# Nanobody design against a Variovorax LysR family regulator

The target is a DNA-binding transcriptional regulator of the LysR family from Variovorax.

Target sequence: MPNKILSIHAADEMIDLNDLRIFAYVASFASFSMAADALKIHKSSVSRSIARLESMLETPLIQRTTRKVELTGRGIALRERCLEIVSHVNETIKYVAATNKGRSGSRKSDNARKDSLVPAAEPMLG

Starting nanobody, numbered sequentially rather than by an antibody scheme: QVQLQESGGGLVQAGGSLRLSCAASGSTSGIQLIGWYRQAPGKLRELVAAIFSFGTTYYADSVKGRFTISRDNAKNTVYLQMNSLKAEDTAVYYCNAKVLEGRVTEQYWGQGTQVTVSS

The predicted pose of the binder on its target:
Amino acid sequence: MPNKILSIHAADEMIDLNDLRIFAYVASFASFSMAADALKIHKSSVSRSIARLESMLETPLIQRTTRKVELTGRGIALRERCLEIVSHVNETIKYVAATNKGRSGSRKSDNARKDSLVPAAEPMLG
Amino acid sequence: QVQLQESGGGLVQAGGSLRLSCAASGSTSGIQLIGWYRQAPGKLRELVAAIFSFGTTYYADSVKGRFTISRDNAKNTVYLQMNSLKAEDTAVYYCNAKVLEGRVTEQYWGQGTQVTVSS
């Protein structure tokens, strides 16, 4: 067996950021089917993304019982980090949009109000 | 451990607007997503819109462009703005929260609020 040392950096090198997003959906819904529907992709694609993450991290993230999707301890830890990552992405987009809006005042043509970046959830700078 | 209180339902003419509110109370720190479901007579309950704790939103195809979900974190309240209402939007609307409690996600429902769209 070749002696391939998987470093802590192996988890960073080939990680597909969309797999982290998909994991956040699965963890939030506790359902592969609902996550797939919400993402508008096939359930097999959701399963493949989770399997890819588990393979890259060399650990199970999700345990399935006969009726429930349950996170492993590592799954809980990853979920917490994924929520932070996705939240920061959203805040970055809102920060850029808000800065541009404050300077230009012409956000009406940008339909950002019809997505997740509503004013009541405006990002905190910092 | 989470209680949900819906409000804002009522009777509205076709083409009109309503704003639903879902106020969450109790142990709200574990809320992962809040969704609005609806159930018309003789139909299955369907997910209409959802907002994740990380700010992302989801909409069913039947309401895209007409409904907007938003969240006021300071009030622990989620809103559903319903514009351009149609007769087929007539239903009882339920708020649902998915809450991580330990390693298992539990769900909680509100009692529902009636929306009736007349011509």

All structures and outcomes here are computed, not measured in experiments.

## CDR3 beside target A30

The first candidate carries T105N, at a binder threonine that rests on target A30. It ranks lower than the starting design and is dropped. The asparagine keeps A30 and hydrogen-bonds to the backbone of target V69, but the pose shifts. Binder R103 loses its backbone bond with target L71 and binder V104 leaves target E70, losses that probably outweigh the new bond.

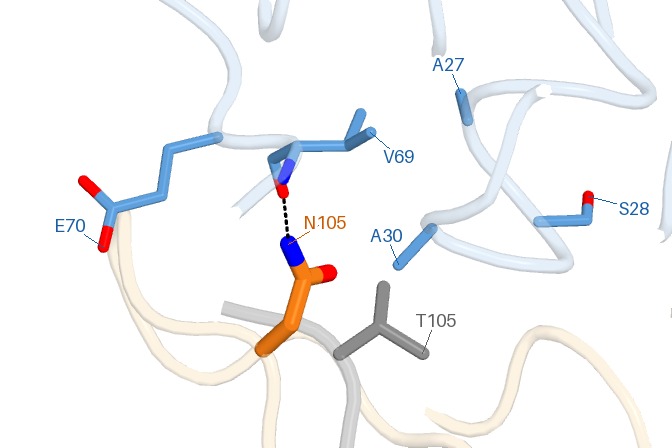
T105N near target A30, V69 and E70, with the old side chain gray, the new one orange and target residues blue. Dashes in these pictures mark polar contacts in a single prediction; the text counts only contacts that most of the models share.

## CDR2 near target N90

G55S replaces a binder glycine that only grazes target N90. The modelled interface improves, making this the working design. The serine has no steady contact, so the benefit seems indirect: in a shifted pose, binder F52 reaches target L83 and binder T56 reaches target V86.

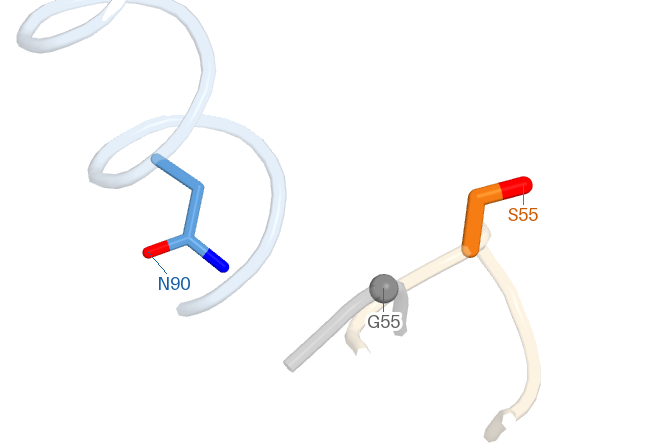
G55S beside target N90.

Next comes T56D, where the binder threonine lies on target V86 and hydrogen-bonds to N90. Predicted affinity increases, and the mutation joins the working design. The aspartate keeps the N90 bond, forms a salt bridge with target R21, and both packs against and hydrogen-bonds to target Y25. Binder F54 moves onto target A24 and Y25, giving up contacts with E84 and the S87 backbone. A short carboxylate appears well matched to these polar partners.

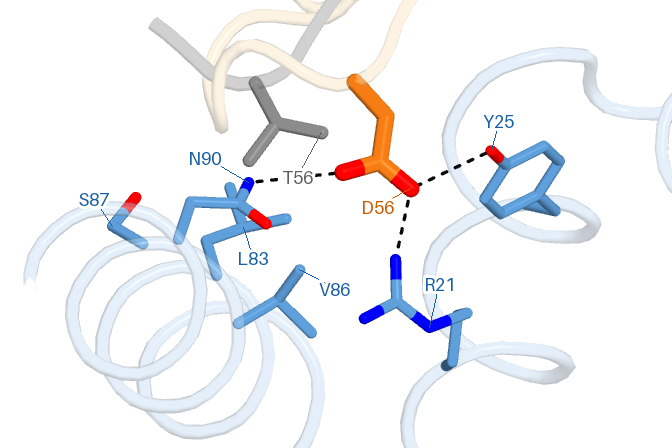
T56D among target R21, Y25, V86 and N90.

One candidate combines D56I, K98A and E101R. Binder D56 holds the polar network just described, K98 lies on target F29, and E101 has no steady partner. The calculation strongly disfavors the set. The isoleucine settles on target L83, V86 and S87 without polar bonds, the alanine hardly reaches F29, and the arginine finds no partner. Losing the network is a plausible cause, though the three effects cannot be separated.

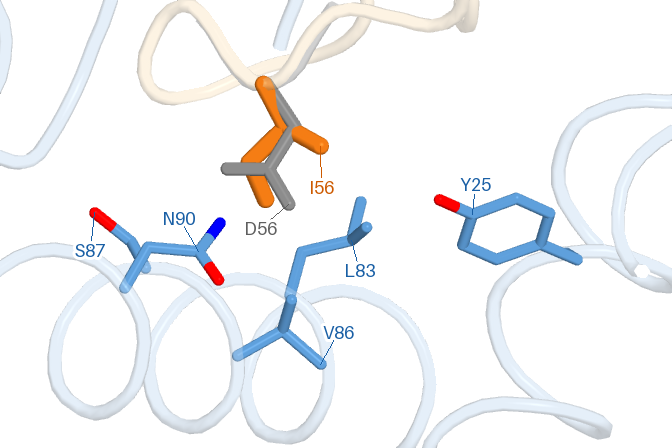
D56I near target Y25, L83, V86 and S87, with the old binder laid onto the new pose.

## The surface around target F29

L33A, Y59F and E106N are tested together. Binder L33 packs against target F29, Y59 brushes target K40, and E106 forms a salt bridge with target K68. This candidate ranks far lower. The alanine scarcely meets F29, the salt bridge is gone, and the phenylalanine remains marginal. Reduced packing and lost charge pairing could both contribute.

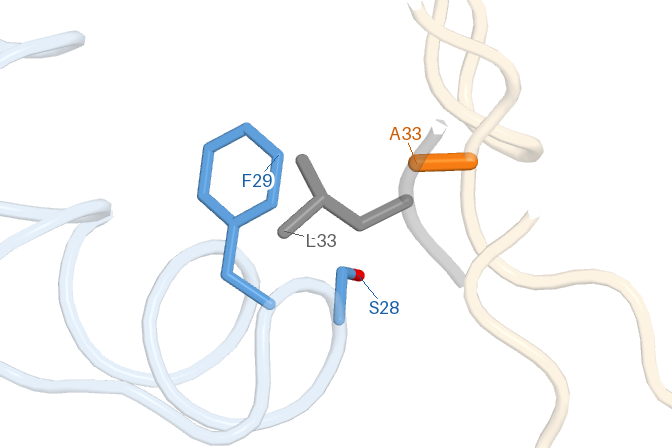
L33A beside target S28 and F29.

K98Q alone changes the binder lysine lying on target F29. Predicted affinity decreases. The glutamine only skims target S28 and F29, and binder L100 slides from target I76 to L71. Since alanine also lost the F29 packing, lysine's long aliphatic stem may be what serves here.

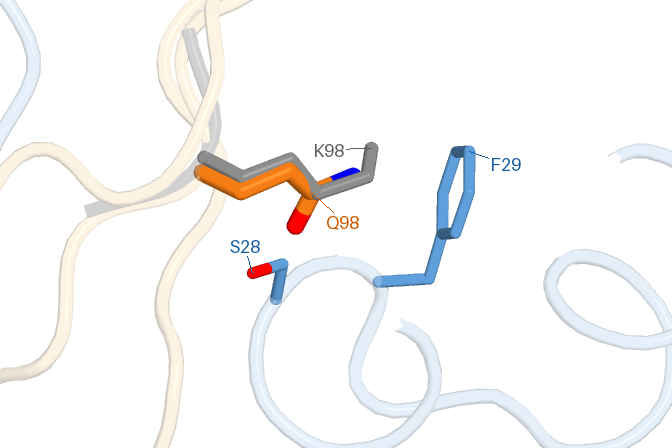
K98Q beside target S28 and F29.

F52Y adds a hydroxyl to the binder ring nestled against target Y25, S28 and F29. The mutation is predicted to be very harmful. No reliable pose emerges, so there are no new contacts to interpret; the site may lack room or a partner for the hydroxyl.

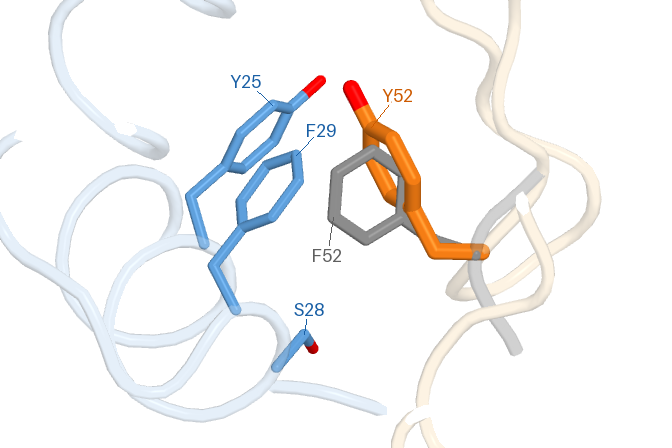
F52Y near target Y25, S28 and F29, with the variant laid onto the earlier pose.

D56W puts a large ring in place of the binder aspartate bonded to target R21, Y25 and N90. The modelled interface deteriorates sharply. Tryptophan packs on target Y25 and V86 but makes none of those bonds, and binder F54 loses target A24 and Y25. Added bulk seems a poor substitute for the polar network.

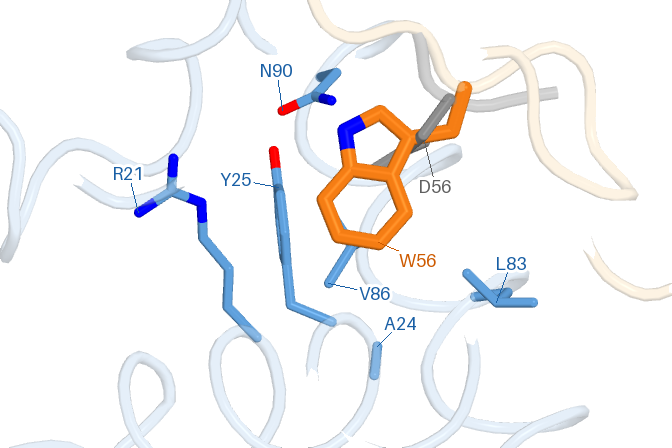
D56W near target R21, Y25, V86 and N90, with the old binder laid onto the new pose.

Another candidate joins F52M, S55D and Y59S. Binder F52 sits against target Y25, S28 and F29, while S55 and Y59 just brush target N90 and K40, respectively. The calculation favors it, and all three mutations enter the working design. Methionine keeps the ring's partners, and neither D55 nor S59 has a steady contact. Binder L33 gains target S28 and binder A50 replaces L47 on target F29, although the salt bridge to target K68 disappears and binder K64 nears the like-charged target K40. A flexible methionine may let its neighbors settle, but no single mutation can be credited.

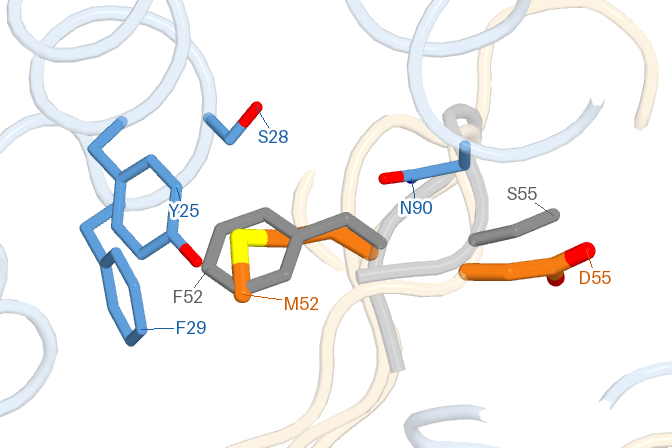
F52M and S55D with target Y25, S28, F29 and N90.

L33F enlarges the binder leucine now touching target S28 and F29. It is predicted to be harmless but no real help, so leucine stays. The ring has the same partners, while binder A50 loses F29 and binder R103 gains target T72. The position appears to accept either large hydrophobic residue.

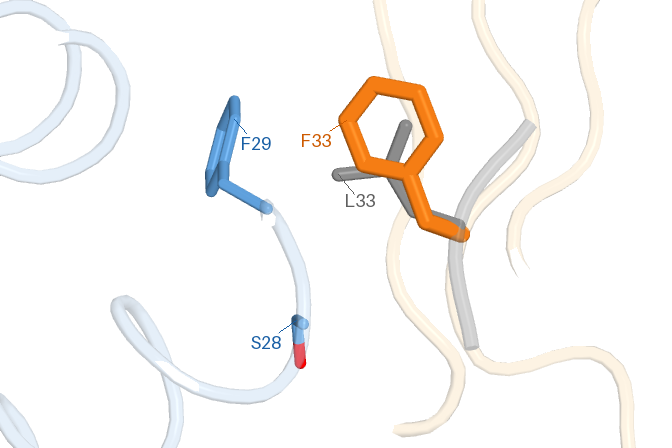
L33F against target S28 and F29.

## CDR1 and CDR2 along the target helices

Q32Y replaces a binder glutamine that packs on target S28 and R79 and hydrogen-bonds to R79 and the A27 backbone. Predicted affinity decreases steeply. The nanobody takes a different pose, with the tyrosine on target S28 and L83 and those bonds absent. Glutamine's amide, both donor and acceptor, probably helps fix the orientation.

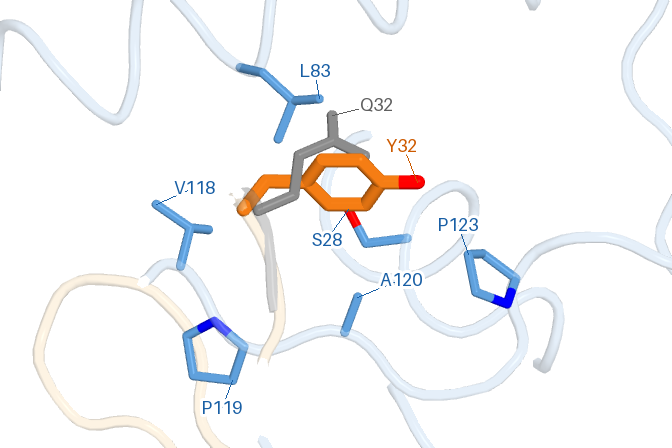
Q32Y with target S28, L83 and V118, P119, A120 and P123, the old binder laid onto the new pose.

F54K alters the binder ring that lies among target A24, Y25, L83, V86 and S87, its backbone bonded to N90. The candidate ranks much lower. Lysine finds no steady contact, and in the shifted pose binder M52 leaves target F29. This largely nonpolar pocket likely offers nothing to compensate for burying a charge.

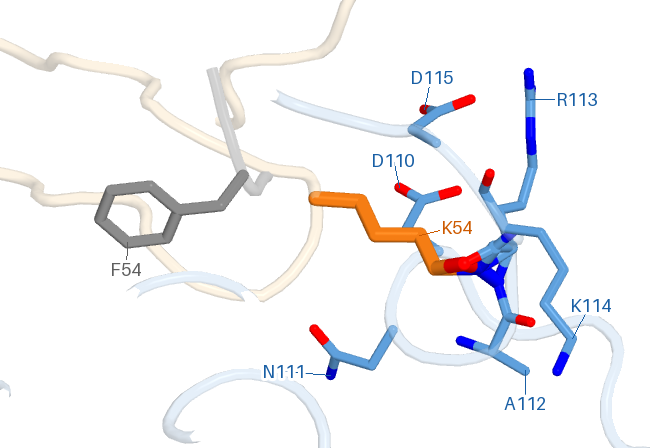
F54K with target D110 through D115, the old binder laid onto the new pose.

With Y58R, the mutation falls on a binder tyrosine resting against target A38. It is heavily disfavored by the calculation. Arginine keeps A38, bonds to its backbone and reaches target Y25, but brings positive charge close to target K40. Repulsion may contribute, along with loosened contacts at binder Q32, A50 and M52.

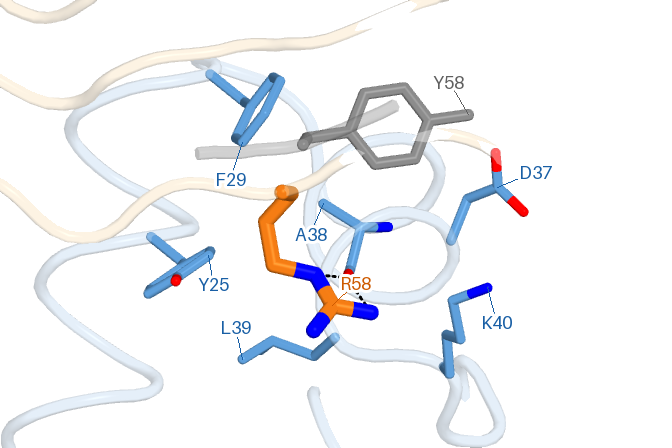
Y58R near target Y25, A38 and K40.

F54W places a larger ring in phenylalanine's pocket between target Y25 and V86. The modelled interface deteriorates. Tryptophan keeps the old contacts and adds target S28, but binder M52 loses S28, A50 loses target F29, and Q32 loses its bond to target A27. The extra bulk seems to come at its neighbors' expense.

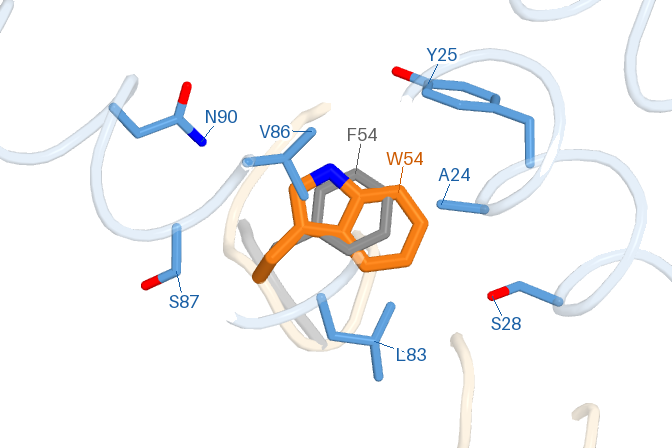
F54W among target A24, Y25, S28, L83, V86 and S87.

## CDR3 and CDR2 across the interface

S53G, L100V and G102T arrive together. Binder L100 packs on target R79, whereas S53 and G102 only graze target L83 and I76, respectively. The combination is predicted to be severely harmful. Valine has no steady contact, the other two positions stay marginal, and binder R103 loses target E70 and its backbone bond with L71. Shorter reach or an altered CDR3 shape could be responsible, but neither is isolated.

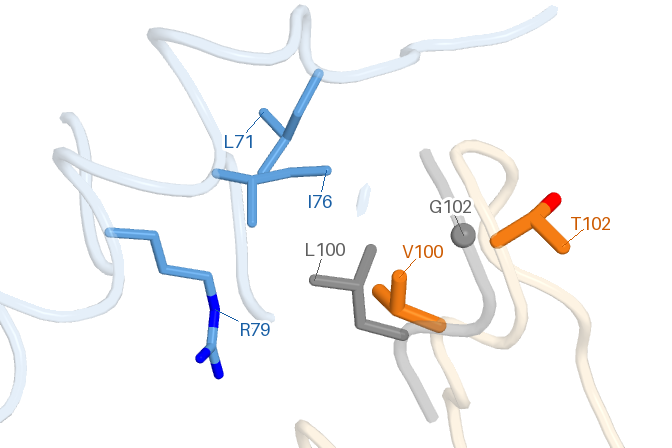
L100V and G102T near target L71, I76 and R79.

Y58G removes the binder ring that rests on target A38. Predicted affinity decreases greatly. The pose changes, leaving glycine in faint contact with target F29, M34, D37 and A38. Together with the arginine result, this suggests that an uncharged ring here steadies the nanobody more than its modest contact implies.

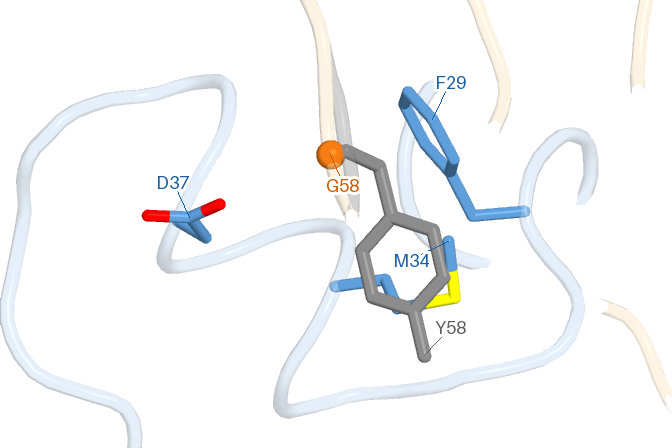
Y58G near target F29, M34 and D37, with the old binder laid onto the new pose.

F54Y, D56Y and R103H form one candidate. Binder F54 fills the pocket by target V86, D56 bonds to target R21, Y25 and N90, and R103 packs on target E70 and I76 while pairing backbones with L71. It ranks far below the working design. Histidine preserves the arginine's contacts, but Y54 slips onto target L83, E84 and S87. Binder Y56 hydrogen-bonds to R21 without the salt bridge or the other bonds. The CDR2 mutations are the likelier cause, though this candidate cannot establish that.

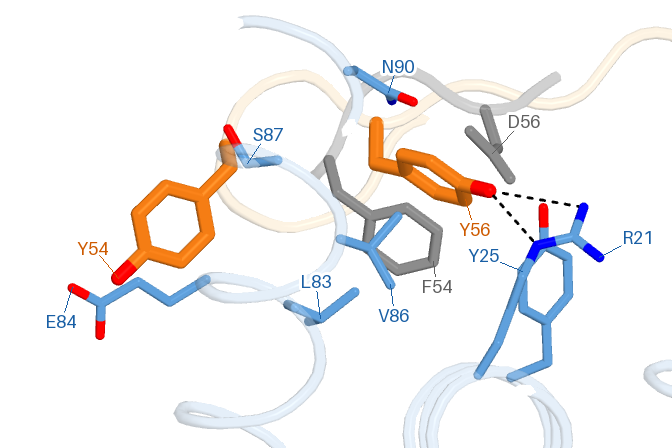
F54Y and D56Y among target R21, Y25, L83, E84, S87 and N90.

## What the predictions favor

The best design carries F52M, G55D (by way of serine), T56D and Y59S. It ranks far higher than the start, and its interface is predicted with confidence.

Its sequence: QVQLQESGGGLVQAGGSLRLSCAASGSTSGIQLIGWYRQAPGKLRELVAAIMSFDDTYSADSVKGRFTISRDNAKNTVYLQMNSLKAEDTAVYYCNAKVLEGRVTEQYWGQGTQVTVSS

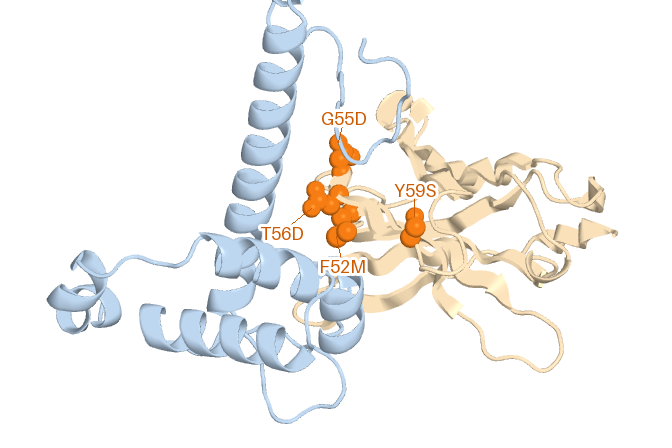
The whole final complex, target pale blue and binder pale orange, with side chains that differ from the start as orange spheres.

The predictions favor a hydrophobic core with well-placed polar anchors. At binder position 54, phenylalanine suits the pocket formed by target A24, Y25, L83, V86 and S87 better than tryptophan or lysine. Around target F29, they favor methionine or phenylalanine at binder 52, leucine or phenylalanine at 33, and a long lysine at 98. Binder Y58 appears to need its ring against target A38.

The favored anchors are binder D56, facing target R21, Y25 and N90, and binder Q32, bonding to target A27 and R79. In CDR3, keep binder L100 on target R79, T105 on target A30, and the backbone pairing of binder 103 with target L71.

The calculations argue against bulky or hydrophobic replacements for the anchors, tyrosine at binder 52, arginine at 58 near target K40, and new contacts that displace existing ones.